# Fitting a minibinder to the endonuclease PdeM

Strands that mix greasy and charged side chains pose a chemical problem for a binder: covering a hydrophobic group is usually favorable, while stripping water from the charge beside it has a cost. The site considered here, on the ligase-associated DNA damage response endonuclease PdeM from Balneolaceae, presents such a mixture.

Target sequence: MESVSNSKTITIRNEKWLLLSEKAVFWKSKEMLILCDLHLGKSGHFRKSGIPAPGRINSKNLERLSYLIDQFVPKNVLILGDLFHSSANREWFEFEEWLQKNSDTEFTLVTGNHDILHNTFYKAANFELHSELKIGPFLFVHDNGKATELPAGTTVVGGHIHPAVTLKGKGRQSLRFPAFIISDQRILLPAFGEFTGLHAIALNETDKAYALVEEHIISINS

Starting minibinder, 66 residues: SLEDYDKLPFTVTVLDKDGEQVDYDVTAYFGEYGNAEFEVDNGEISENPKLAELLEIIARKFREAQ

Backbone model:
Amino acid sequence: MESVSNSKTITIRNEKWLLLSEKAVFWKSKEMLILCDLHLGKSGHFRKSGIPAPGRINSKNLERLSYLIDQFVPKNVLILGDLFHSSANREWFEFEEWLQKNSDTEFTLVTGNHDILHNTFYKAANFELHSELKIGPFLFVHDNGKATELPAGTTVVGGHIHPAVTLKGKGRQSLRFPAFIISDQRILLPAFGEFTGLHAIALNETDKAYALVEEHIISINS
Amino acid sequence: SLEDYDKLPFTVTVLDKDGEQVDYDVTAYFGEYGNAEFEVDNGEISENPKLAELLEIIARKFREAQ
């Protein structure tokens, strides 16, 4: 199986990051899989539409995550907030069952506004919880909005806004692709979860954008 | 004319027949009514099936966009 076209290796702060078309990052030196905005709980939408069976689209994002865990065998999975779409105990118990199947992997959550489940649930499942987390030159947050005055040499890594780049044609047609937006000052990760909206980002002169087109990653030039 | 199209220059890395990475520098031109055209600066579209596949995906998605 040919797999190299599904990823792009970049170097940021002297660390090698593997950008994945599956909307995640593998940080090689830390054996860490990084993603954000998983939004578990979207199944409520499909239950309202009358889809009753197990293995529904609701579990598709967990299947995608399982695939990545099988491929990269990470020591840690770092989730940058918005793990659940809403605060519902049923979605937690479904997720907890999934965690038992992945018990060799450590999980860390950097909490966002929608991650309001009581900490005792996360602690019982051996999740590490942080409001923000610094590892080497990277400060991991859910929302980059508070990262205006950082020490030199620090890159803020977050999500929350579901970044995309827009391609506009003449007339009214436009197309948005989810994207990684990368600079020395900050990295914005695309949302991992399907059924998430997209927010178009105007690129600065120093930004590098890596747009995701199905299984391809394209580097947007300026 | 192509001067009336919005341009998107980008680089894509794909594998060649020997499994080695190759970069293509592409300029996409997006016109009215979903027309998309591509100019490959350092090769031909037909020489790499993965390149051709990507460009067809972009063209199709642009035709389908609102």

Every binding outcome here is computed from a predicted structure, and nothing is measured. Each candidate is made from the running best, initially the starting design, and compared with it.

## Asp6→Gly

What happens when the binder's first strand gives up an aspartate for glycine?

Prediction: Computed binding goes up. Asp6 only grazes target Lys168, Gly169 and Lys170, and glycine stays in marginal contact with the lysines, so the contacts do not explain the gain. This candidate becomes the running best.

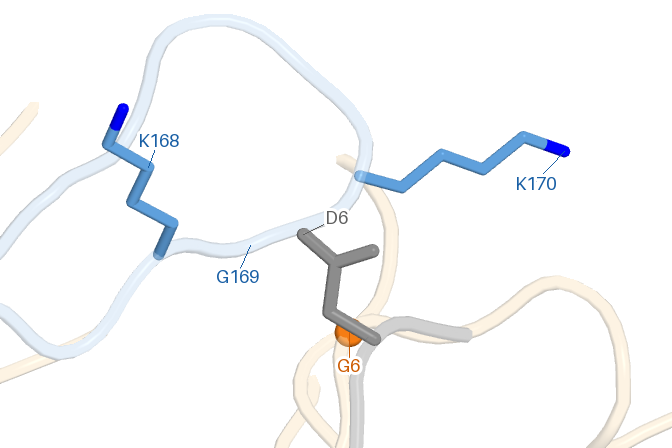
Asp6→Gly, with the old side chain in gray, the new residue in orange and target Lys168, Gly169 and Lys170 in blue. Throughout, dashed lines are the polar contacts of just the one model drawn; a bond that most other predictions lack is treated as absent in the text.

## Gly31→Asp/Tyr33→Leu

How does the binder fare with aspartate in its second strand and leucine in the nearby loop?

Prediction: The pair underperforms in silico. Before and after, position 31 brushes target Lys170 and Gln173, and position 33 brushes Gln173. Elsewhere, binder Asp23 gains a salt bridge to target Lys8, while binder Thr11 loses a hydrogen bond to target Asn221. Neither mutation can be blamed alone, and both are dropped.

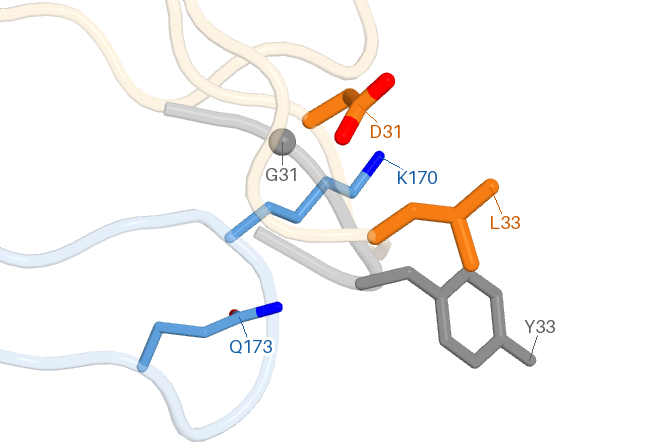
Gly31→Asp/Tyr33→Leu beside target Lys170 and Gln173.

## Val12→Ala/Phe62→Trp

What comes of a smaller side chain in the first strand and a larger ring in the helix?

Prediction: The modelled interface improves. Tryptophan keeps phenylalanine's contacts with target Gly169 and Gln173 and extends to Ser174 and Leu175. Alanine loosens valine's contact with target Ile218, while neighboring binder Thr13 gains a backbone hydrogen bond to target Ile217 and binder Pro9 loses one to target Asn221. The broader ring plausibly helps, but its effect is not isolated. Both mutations carry forward.

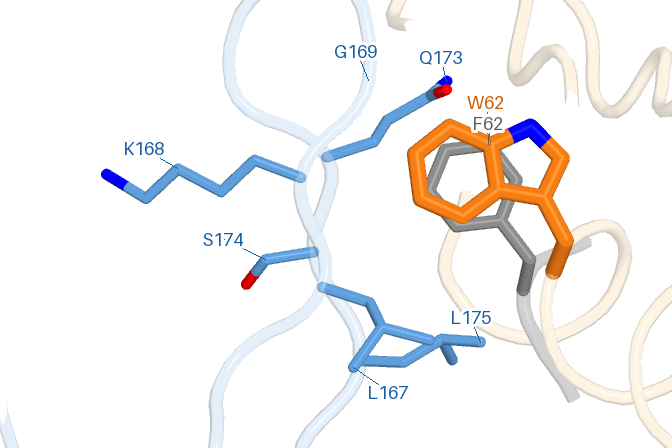
Phe62→Trp with target Gly169, Gln173, Ser174 and Leu175.

## Lys61→Leu

What if a lysine in the binder's helix becomes leucine?

Prediction: This candidate scores above the running best and replaces it. Lysine lies against target Leu175 and Phe177 and forms a salt bridge with Glu214. Leucine gives up the bridge but keeps the hydrophobic contacts, suggesting that this patch suits a nonpolar side chain better than a charged one.

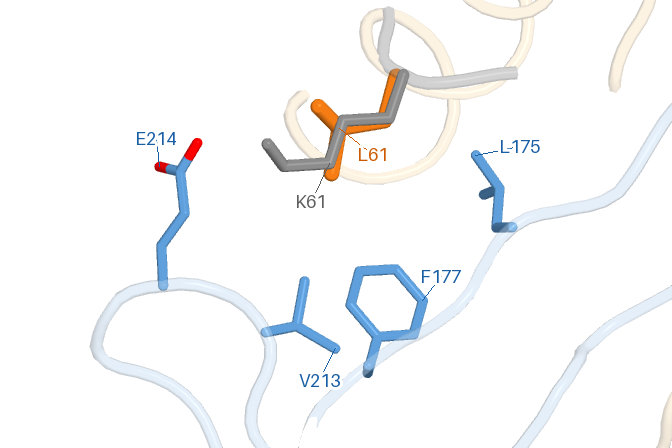
Lys61→Leu among target Leu175, Phe177, Val213 and Glu214.

## Phe10→Ala/Glu53→Asp

How does shortening a side chain in both the first strand and the helix play out?

Prediction: The result is a large predicted loss. Phe10 rests against target Ile218, which alanine hardly reaches. Glu53 meets target His216, whereas aspartate finds no steady partner. Either shortening could be responsible, and neither is kept.

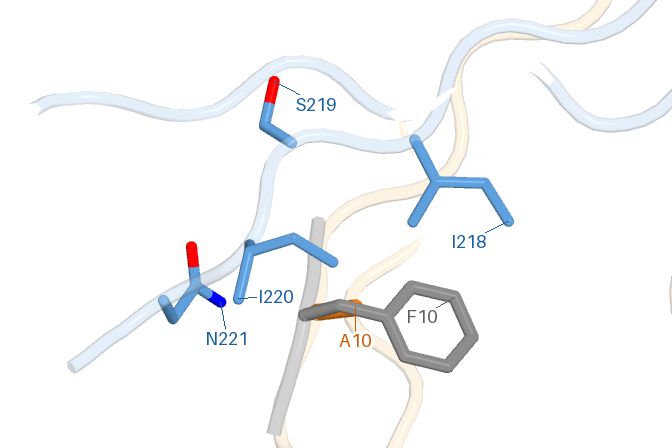
Phe10→Ala beside target Ile218, Ser219, Ile220 and Asn221.

## Lys50→Gly/Leu54→Phe

What follows when the helix takes on a glycine and a phenylalanine?

Prediction: Computed binding goes down. Like leucine, Phe54 contacts target Val213, His216 and Ile218, and position 50 remains peripheral. Binder Thr13, however, loses its backbone hydrogen bond to target Ile217. The ring may shift the fit, or glycine may destabilize the helix. The running best stands.

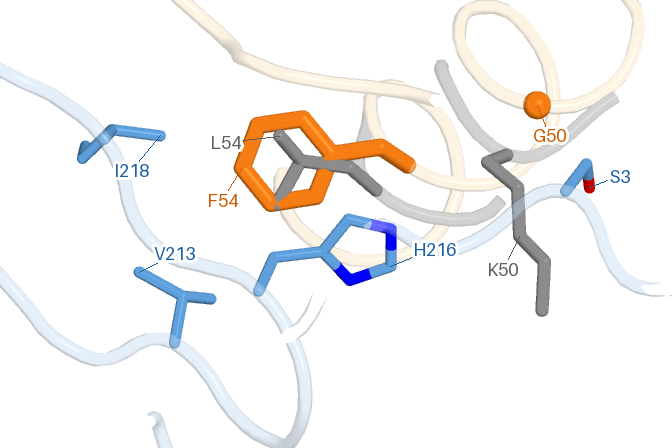
Lys50→Gly/Leu54→Phe with target Ser3, Val213, His216 and Ile218.

## Leu54→Ala

What does alanine do at the same helix position?

Prediction: The modelled interface deteriorates sharply. Leucine spans target Val213, His216 and Ile218, but alanine retains only His216. Its methyl group is probably too short to cover the hydrophobic pair, and Leu54 stays.

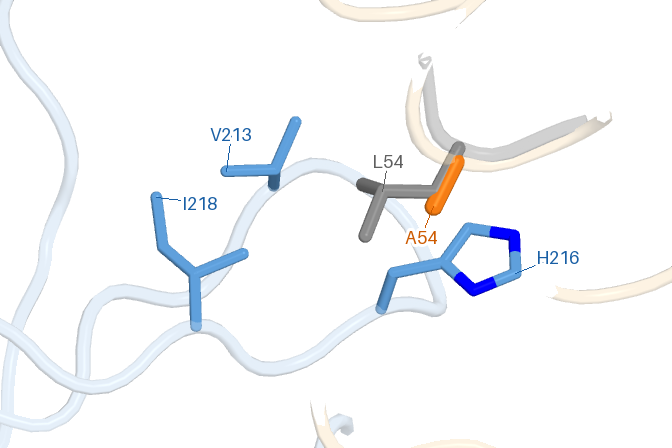
Leu54→Ala facing target Val213, His216 and Ile218.

## Phe30→Asp

How does an acid compare with an aromatic ring in the second strand?

Prediction: Aspartate scores far below the running best. Phe30 contacts target Leu167, while aspartate instead meets Gly169 and Lys170 and hydrogen bonds to the Lys170 backbone. Binder Trp62 also loses contact with target Ser174 and Leu175. The new bond apparently cannot repay the lost packing, so the mutation is dropped.

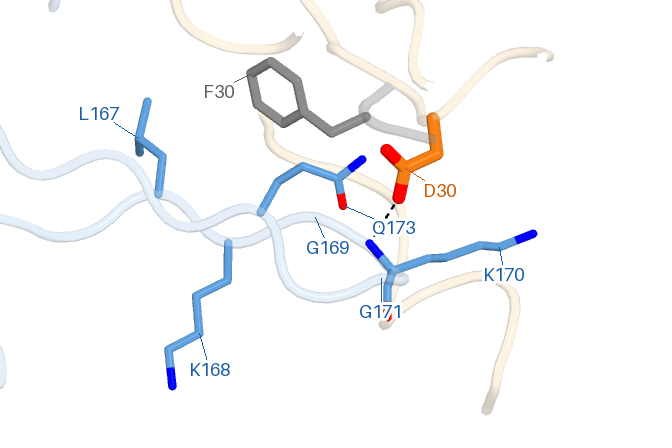
Phe30→Asp near target Leu167, Gly169 and Lys170.

## Tyr5→Asp

What if a loop tyrosine near the binder's N terminus becomes aspartate?

Prediction: Computed binding is essentially unchanged. Both residues only skim target Lys170, and no salt bridge appears despite the opposite charges. The running best keeps Tyr5.

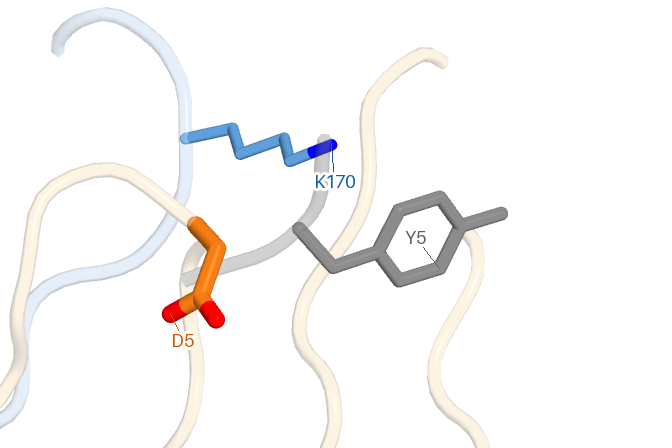
Tyr5→Asp beside target Lys170.

## Glu53→Met

What is the effect of exchanging this helix glutamate for methionine?

Prediction: The candidate underperforms badly in silico and is set aside. Glutamate sits against target His216, while methionine makes only glancing contact, and binder Leu15 loses touch with target Ser5. Aspartate also lost the histidine contact in the earlier pair, so glutamate's length and polarity may both matter.

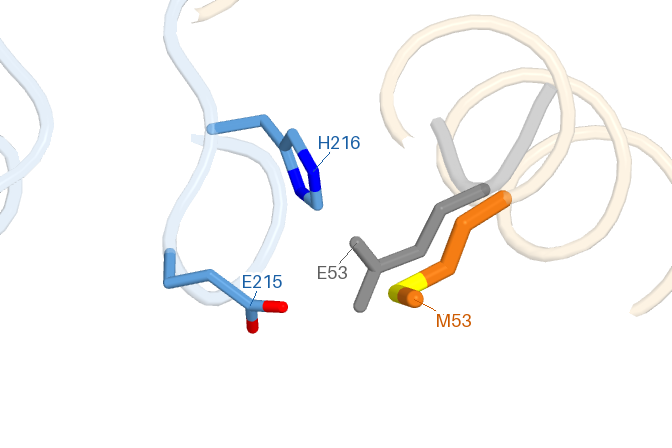
Glu53→Met with target Glu215 and His216.

## Leu54→Ser

How does position 54 respond to serine?

Prediction: Computed binding falls steeply. The model cannot place this binder reliably, so there are no new contacts to interpret. A small polar group is presumably a poor substitute for leucine against target Val213 and Ile218, consistent with the alanine result. Leucine remains.

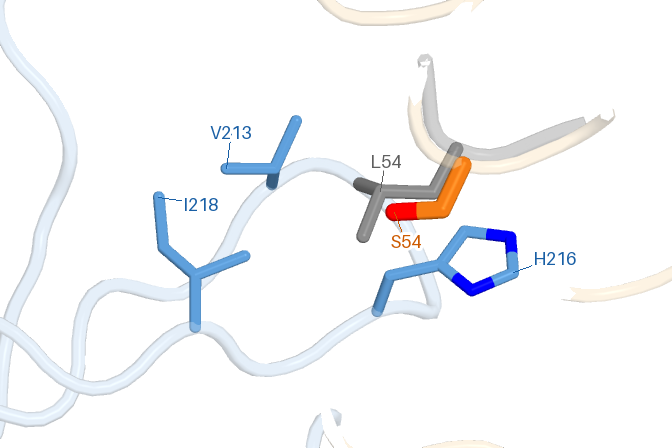
Leu54→Ser with target Val213, His216 and Ile218.

## Leu61→Val/Trp62→Asp

What happens when adjacent helix residues become valine and aspartate?

Prediction: Together they bring a predicted loss. Valine still reaches target Leu175 and Phe177, but aspartate trades tryptophan's broad coverage for faint contact with target Gln173 and Leu175. That points toward position 62, although the pair cannot establish it. Neither mutation carries forward.

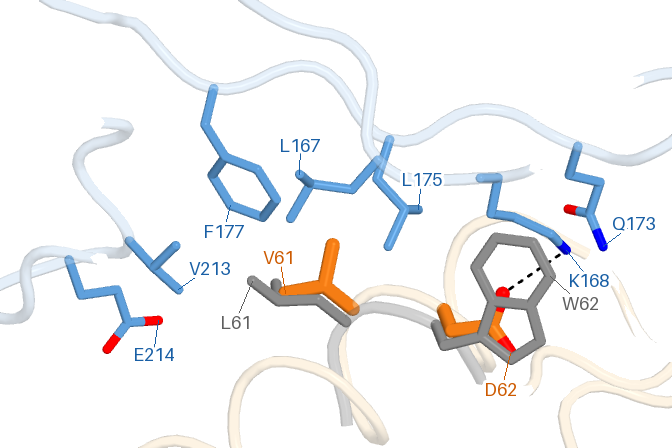
Leu61→Val/Trp62→Asp near target Gln173, Leu175 and Phe177.

## Asp4→Gly

What does replacing a binder loop aspartate with glycine do?

Prediction: The candidate scores about level with the running best. Either residue has only a passing contact with target Lys170, so there seems to be little at stake. Asp4 is retained.

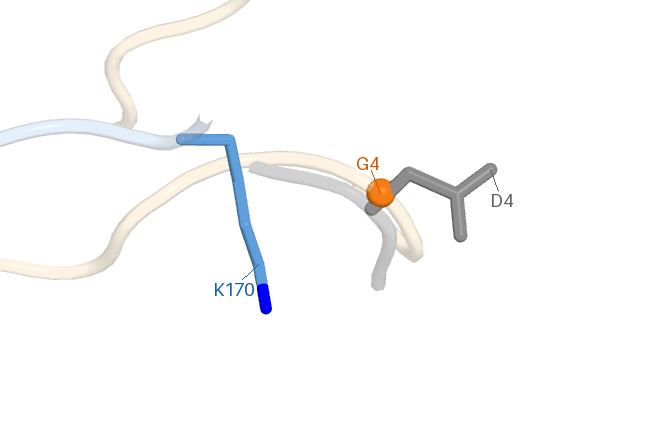
Asp4→Gly beside target Lys170.

## Glu3→Asp/Glu32→Ile

How do a shorter loop acid and a second-strand isoleucine fare together?

Prediction: Computed binding holds roughly steady. Asp3 makes a backbone hydrogen bond with target Lys170, which Glu3 merely brushes. Ile32 leans on the same lysine, whereas Glu32 has no lasting contact. These additions bring no net advantage, and the running best is unchanged.

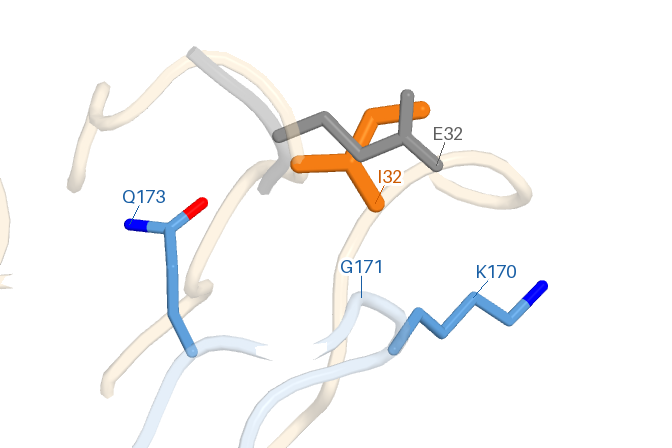
Glu32→Ile with target Lys170, Gly171 and Gln173.

## Leu8→Val

What if a leucine in the first strand becomes valine?

Prediction: Valine outperforms leucine in silico and joins the running best. Both contact target Leu167, so the contacts offer no clear explanation. Valine's beta-branched shape generally favors strands, which may help here.

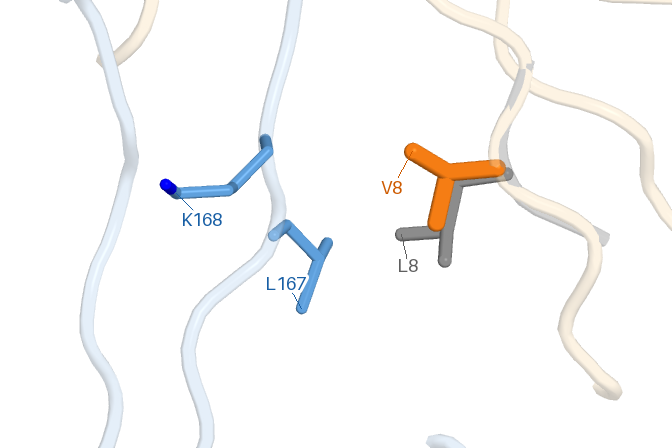
Leu8→Val beside target Leu167 and Lys168.

## Phe30→Gln

How does a neutral amide compare with the ring at position 30?

Prediction: The modelled interface deteriorates greatly. In the running best, Phe30 covers target Leu167, Gly169 and Leu175. Glutamine instead lies against target Lys170 and hydrogen bonds to its backbone, much as aspartate does. The shared problem is therefore likely the loss of hydrophobic coverage, more than charge. Phe30 stays.

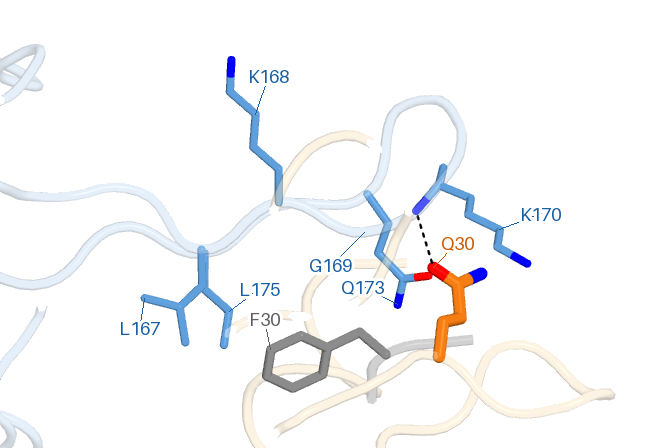
Phe30→Gln among target Leu167, Gly169, Lys170 and Leu175.

## The final design

The best candidate overall combines Asp6→Gly/Leu8→Val/Val12→Ala/Lys61→Leu/Phe62→Trp. It scores far above the start in silico, and its interface is confidently predicted.

Final sequence: SLEDYGKVPFTATVLDKDGEQVDYDVTAYFGEYGNAEFEVDNGEISENPKLAELLEIIARLWREAQ

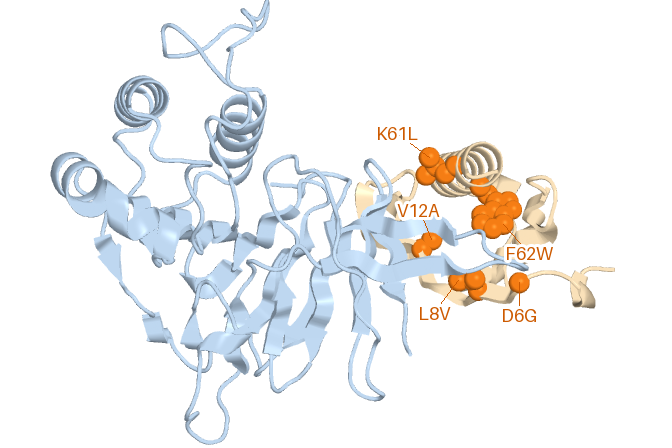
The final complex, with the target in pale blue, the binder in pale orange and side chains that differ from the start as orange spheres.

## What this target wants from a binder

The predictions favor hydrophobic coverage of two stretches of the target. On one, binder Val8 and Phe30 meet target Leu167, aliphatic Leu61 meets target Leu175 and Phe177, and the large ring of Trp62 spans target Gly169 and Gln173 through Leu175. On the other, binder Leu54 covers target Val213, His216 and Ile218, with binder Phe10 also against Ile218. The evidence for Phe10 and Trp62 is less direct, since they change only in pairs.

Polar contacts complete the modelled interface. Binder Thr11 and Thr13 form backbone hydrogen bonds with target Ser219 and Ile217, and binder Asp23 and Arg60 form salt bridges with target Lys8 and Glu214. Glutamate is favored at binder position 53, near target His216.

Mutations at binder positions 3 to 5, near target Lys170, make little computed difference. Above all, the predictions favor keeping an aromatic ring at position 30 and a leucine-sized hydrophobe at 54, and avoiding small or polar replacements there, even ones that offer a new hydrogen bond.